Interviewer: The target is a pentacotripeptide-repeat region of a PRORP domain-containing protein from Saliceae: MDEAKELLSQMSEKELTPNTVTYNTLMHGMCQVRRLHEAQKFFKGMCSSGPLPNLMTYSIMLDGLCKHGHLDEALQLLKAMQERKIEADIILHTILIEGMFIAGKLEVAKELFSKLFTDGIQPTVQTYTVMIKGLLKEGLSDEAFKLFRKMEDDGFLLNSCSYNVIIQGFLQNHDSTTAVQLIDEMVGKRFSADSSTFQMLLDLESNDEIISRFLRGSSQHRKMK

The starting binder is a nanobody: QVQLQESGGGLVQAGGSLRLSCAASGNIDSSSIMGWYRQAPGKEREFVAGIVGSGATFYADSVKGRFTISRDNAKNTVYLQMNSLKPEDTAVYYCAVKILGSRRSGGGFDYWGQGTQVTVSS

Where do they meet?

Designer: The binder's three CDR loops and part of its framework cover a largely helical site, with hydrophobic Phe198, Leu201, Leu202 and Leu215 alongside charged Glu205 and Arg216. Numbering is sequential along each chain, and every residue we name above 122 is the target's. All structures and outcomes here are computed, not measured.

Interviewer: The first variant changes phenylalanine 58 to glutamate, leucine 100 to glutamate and serine 102 to histidine. Phe58 rests against Ala193, Phe198 and Leu201, Leu100 against Glu205, Leu215 and Arg216, and Ser102's backbone bonds to Ser206. Would this hurt the binder's grip?

Designer: Yes, predicted binding weakens sharply, with no reliable placement on the target. Putting charges against hydrophobic surfaces is probably costly, though the mutations aren't separated.

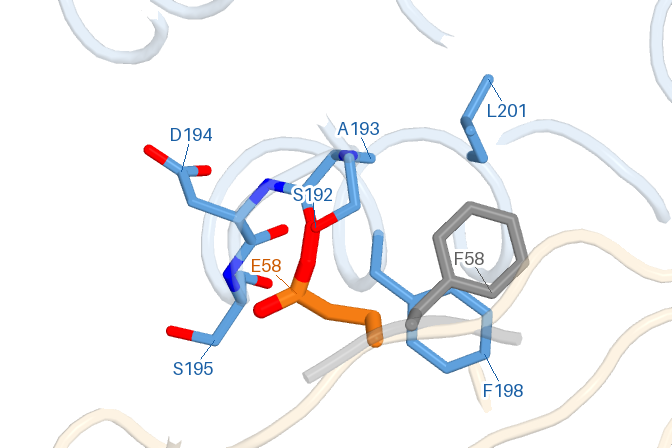
Phenylalanine 58 to glutamate near Ala193, Phe198 and Leu201, with the old side chain gray, the new orange and target residues blue. Throughout, dashed lines are the polar contacts of just the one model drawn; the text goes by what most predictions agree on, which may be fewer bonds.

Interviewer: Next come serine 30 to arginine, glycine 53 to glutamate and alanine 56 to leucine. Only Gly53 has a steady contact, a backbone hydrogen bond with Leu215. These would impair recognition. True?

Designer: Not true; predicted recognition improves, making this the running best. Leu56 reaches Val187 and Phe214, while Arg30 and Glu53 make no lasting contact. Added hydrophobic burial may explain the gain, but credit belongs to the group.

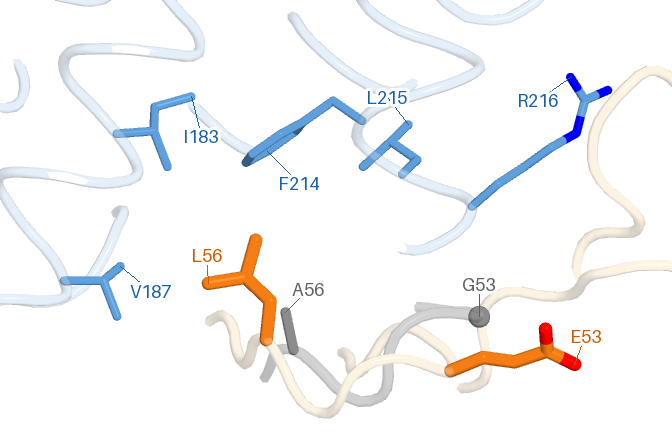
Alanine 56 to leucine and glycine 53 to glutamate, with Val187, Phe214, Leu215 and Arg216.

Interviewer: Is leucine 100 to histidine, in CDR3 against Glu205, Leu215 and Arg216, expected to keep, gain or lose binding?

Designer: Likely to gain, so it carries forward. His100 hydrogen-bonds to Glu205 and Ser212 and still touches Arg216, which now forms a salt bridge with Glu53. A polar ring seems to suit these polar neighbours.

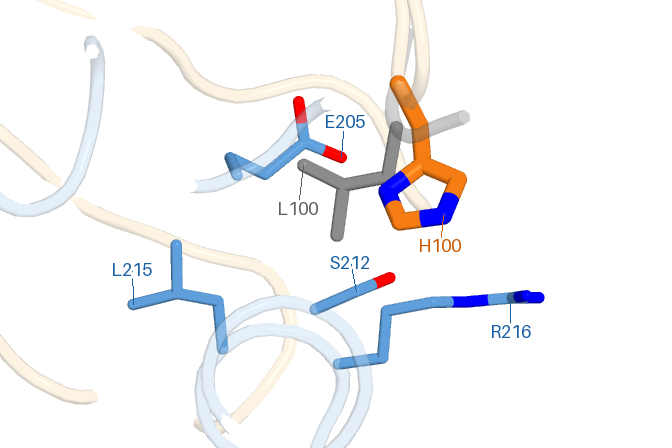
Leucine 100 to histidine among Glu205, Ser212, Leu215 and Arg216.

Interviewer: Take isoleucine 33 to methionine, serine 54 to threonine, tyrosine 59 to asparagine and phenylalanine 109 to isoleucine. Ile33 and Phe109 cover Phe198 and Leu202, with Ile33 also touching Glu205. Ser54 and Tyr59 make backbone bonds with Leu215 and Ala193, respectively. Up, down or flat?

Designer: Far down, in the prediction. Met33 keeps only Phe198, Ile109 loses its contacts, and both backbone bonds disappear, leaving Thr54 against Arg216. Several losses probably add up.

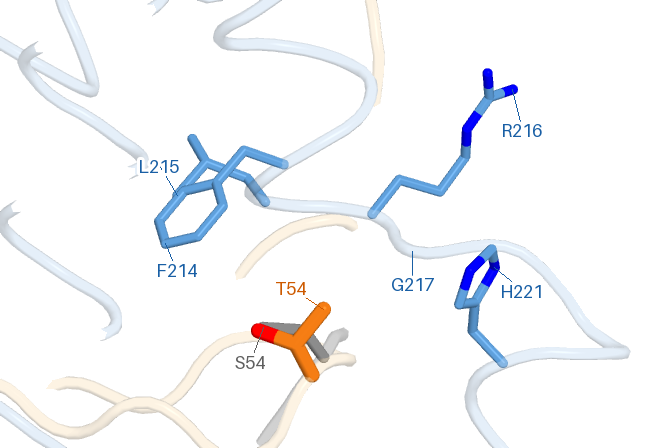
Serine 54 to threonine beside Phe214, Leu215 and Arg216.

Interviewer: Would serine 31 to arginine, phenylalanine 58 to leucine and glycine 101 to aspartate loosen the grip? Ser31 grazes Arg216, Phe58 lies on its hydrophobic patch, and Gly101's backbone bonds to Glu205.

Designer: Yes, predicted binding falls steeply, and no dependable pose emerges. Arg31 and Asp101 could each meet a like charge, and leucine offers less surface than phenylalanine. Any of these might contribute.

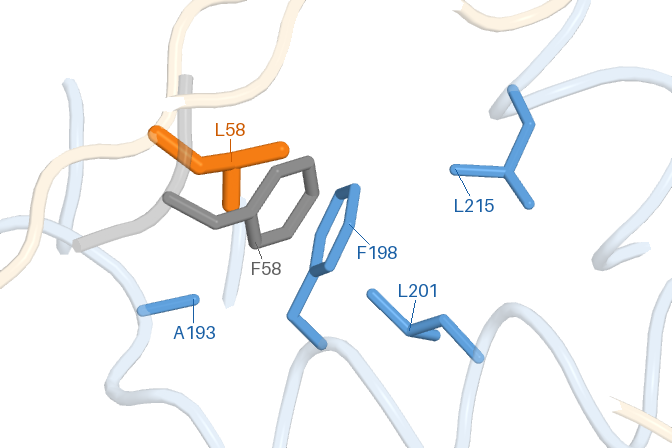
Phenylalanine 58 to leucine near Ala193, Phe198 and Leu201.

Interviewer: Valine 52 to phenylalanine, where CDR2 touches Leu215, would impair recognition. True?

Designer: True, predicted recognition suffers. Phe52 keeps Leu215 and reaches Phe198, but Ile33 loses Phe198 and the Glu53–Arg216 salt bridge breaks. The ring probably crowds its neighbours.

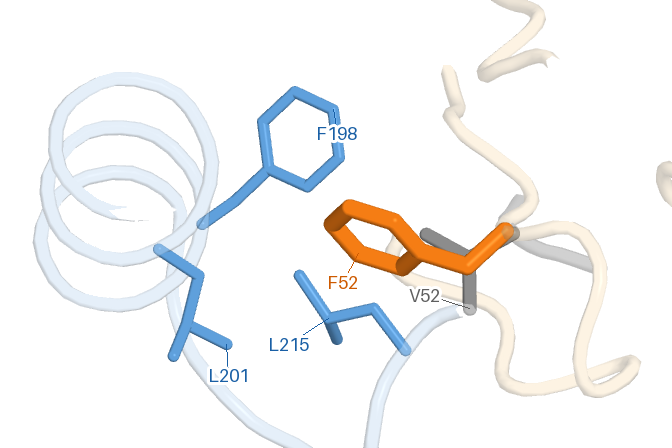
Valine 52 to phenylalanine beside Phe198, Leu201 and Leu215.

Interviewer: Consider glutamate 53 to glycine, leucine 56 to serine and histidine 100 to leucine. Glu53 pairs with Arg216, Leu56 touches Val187 and Phe214, and His100 bonds to Glu205 and Ser212. Keep, gain or lose?

Designer: Likely to lose a great deal. Gly53 only brushes the target, Ser56 makes no steady contact, and Ser54's backbone bond goes. Leu100 resumes its earlier contacts. Giving up both a salt bridge and hydrophobic packing plausibly contributes.

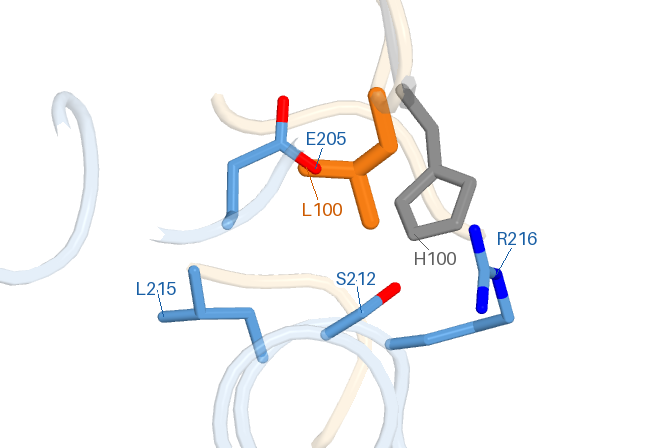
Histidine 100 to leucine among Glu205, Ser212, Leu215 and Arg216.

Interviewer: Arg103 hydrogen-bonds to Asn207 and the backbone of Ser206. Up, down or flat for arginine 103 to glutamine?

Designer: About flat, as modelled, so the running best keeps arginine. Gln103 hardly reaches either partner, suggesting those bonds add little, perhaps because water can replace them.

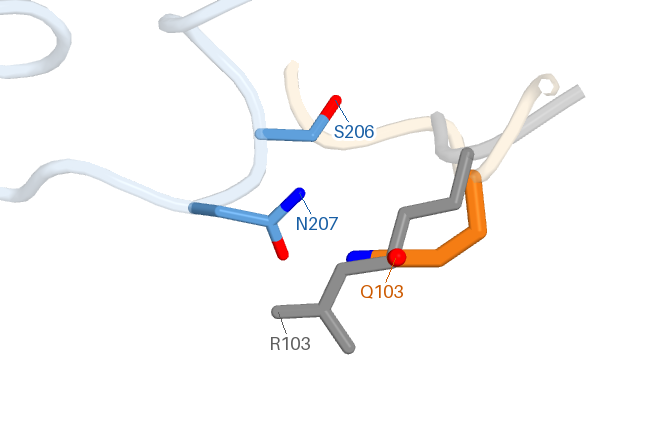
Arginine 103 to glutamine beside Ser206 and Asn207.

Interviewer: Now valine 52 to threonine, glutamate 53 to glycine, leucine 56 to alanine and histidine 100 to leucine. The old residues' partners include Leu215, Arg216, Phe214 and Glu205, respectively. Would the grip suffer?

Designer: Yes, heavily, by prediction. Thr52 only skims Leu215, Gly53 and Ala56 lack steady contacts, and Ser54's backbone bond again disappears. Leu100 packs as before and adds a backbone bond to Arg216, which apparently can't offset CDR2's looser fit.

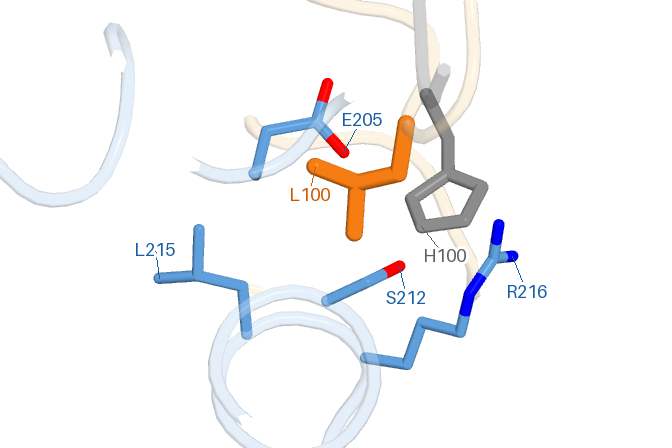
Histidine 100 to leucine, shown with Glu205, Ser212, Leu215 and Arg216.

Interviewer: Serine 54 to isoleucine, at the backbone bond with Leu215, would impair recognition. True?

Designer: True, the predicted loss is large. Ile54 has no stable contact, and neighbouring Glu53 lets go of Arg216. Although the bond uses backbone atoms, a branched side chain may prevent the loop from settling close enough.

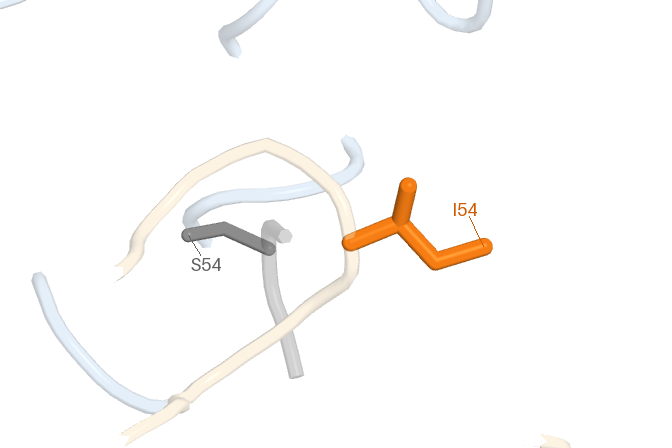
Serine 54 to isoleucine, with the old binder laid onto the new pose and no target residue close enough to draw.

Interviewer: What about glutamate 53 to tyrosine, phenylalanine 58 to aspartate, histidine 100 to asparagine and serine 102 to histidine? The old residues' partners include Arg216, Phe198, Glu205 and Ser206, respectively. Keep, gain or lose?

Designer: Likely to lose badly, with no convincing docked position. Aspartate on a hydrophobic patch is one suspect among four simultaneous mutations.

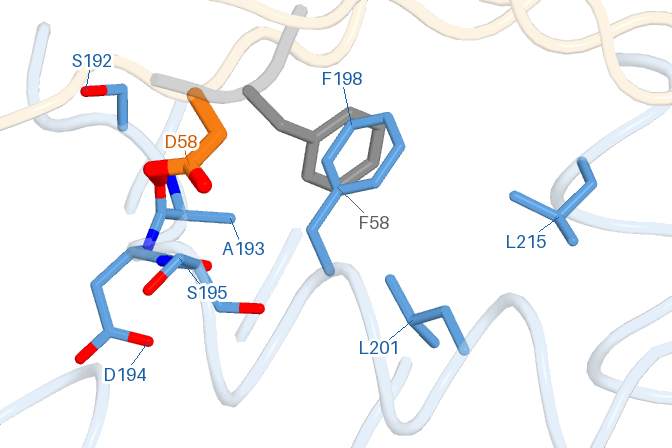
Phenylalanine 58 to aspartate near Ala193, Phe198 and Leu201.

Interviewer: And phenylalanine 58 to tyrosine alone, against Ala193, Phe198 and Leu201: up, down or flat?

Designer: Predicted binding is far down. Tyr58 retains Ala193 and Phe198 but loses Leu201, and the Glu53–Arg216 bridge breaks. This snug, nonpolar spot seems unable to accommodate even an added hydroxyl.

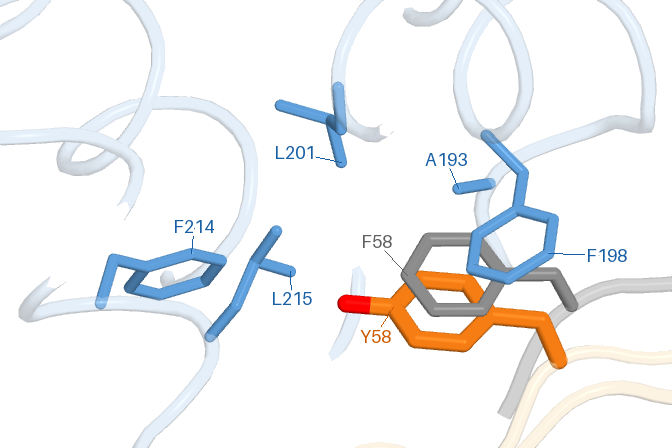
Phenylalanine 58 to tyrosine beside Ala193, Phe198 and Leu201.

Interviewer: Would valine 52 to serine, histidine 100 to leucine, arginine 104 to glycine and phenylalanine 109 to leucine hurt the grip? Val52 touches Leu215, His100 bonds to Glu205 and Ser212, Arg104 has no steady partner, and Phe109 covers Phe198 and Leu202.

Designer: No, predicted binding improves, and all four enter the running best. Ser52 keeps Leu215, Leu100 meets Glu205, Leu215 and Arg216, Gly104 stays free, and Leu109 just grazes Leu202. Glu53's salt bridge switches to Arg222. The contacts don't clearly explain the gain, but histidine at 100 is evidently dispensable in this combination.

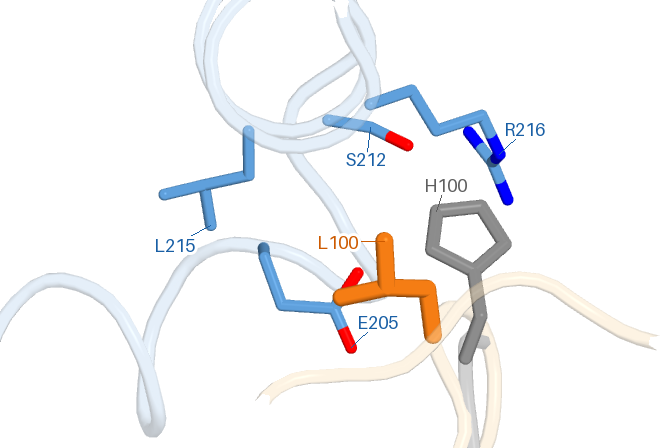
Histidine 100 to leucine, surrounded by Glu205, Ser212, Leu215 and Arg216.

Interviewer: Take isoleucine 51 to leucine, serine 54 to aspartate and phenylalanine 58 to leucine. Ile51 brushes Phe198, Ser54 bonds to the backbone of Phe214 and Leu215, and Phe58 holds its usual patch. Recognition would be impaired. True?

Designer: True, severely so in the prediction, which yields no trustworthy pose. That fits the sensitivity of positions 54 and 58, without singling out either.

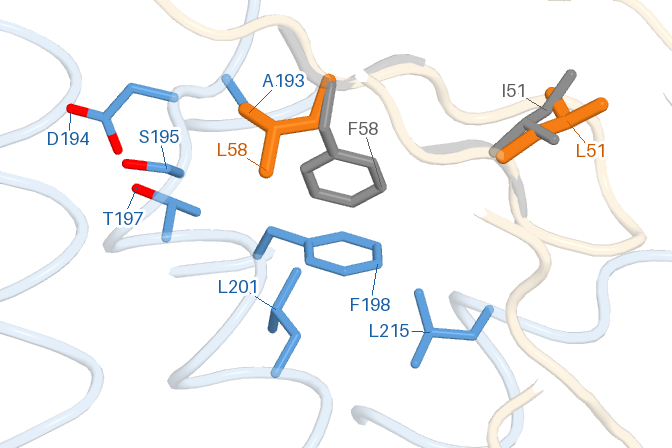
Phenylalanine 58 to leucine and isoleucine 51 to leucine, laid onto the earlier design's pose near Ala193, Phe198 and Leu201.

Interviewer: Which design comes out best overall?

Designer: The one carrying Arg30, Ser52, Glu53, Leu56, Gly104 and Leu109, with position 100 back at leucine: QVQLQESGGGLVQAGGSLRLSCAASGNIDRSSIMGWYRQAPGKEREFVAGISESGLTFYADSVKGRFTISRDNAKNTVYLQMNSLKPEDTAVYYCAVKILGSRGSGGGLDYWGQGTQVTVSS

Its predicted binding is far better than the start's, with moderate confidence in the interface.

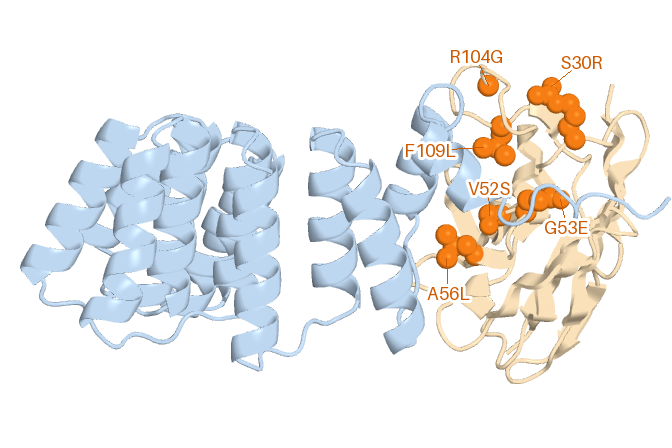
The final complex, with the target pale blue, the binder pale orange and side chains that differ from the start as orange spheres.

Interviewer: So what does this target want?

Designer: The predictions favor a hydrophobic centre, with Phe58 against Ala193, Phe198 and Leu201, and Ile33 and Phe47 also covering Phe198. They favor small residues at 52 and 54 beside Leu215, especially Ser54 with its hydrogen bonds to the target's backbone. Leu56 against Phe214 and acidic Glu53 near Arg216 and Arg222 appear useful, though neither is tested alone. Around Glu205, the best design keeps Lys98's salt bridge and Gly101's backbone bond, while position 100 accepts leucine or histidine, depending on context. The predictions argue against a bulky ring at 52, branching at 54, and replacing Phe58, even with tyrosine.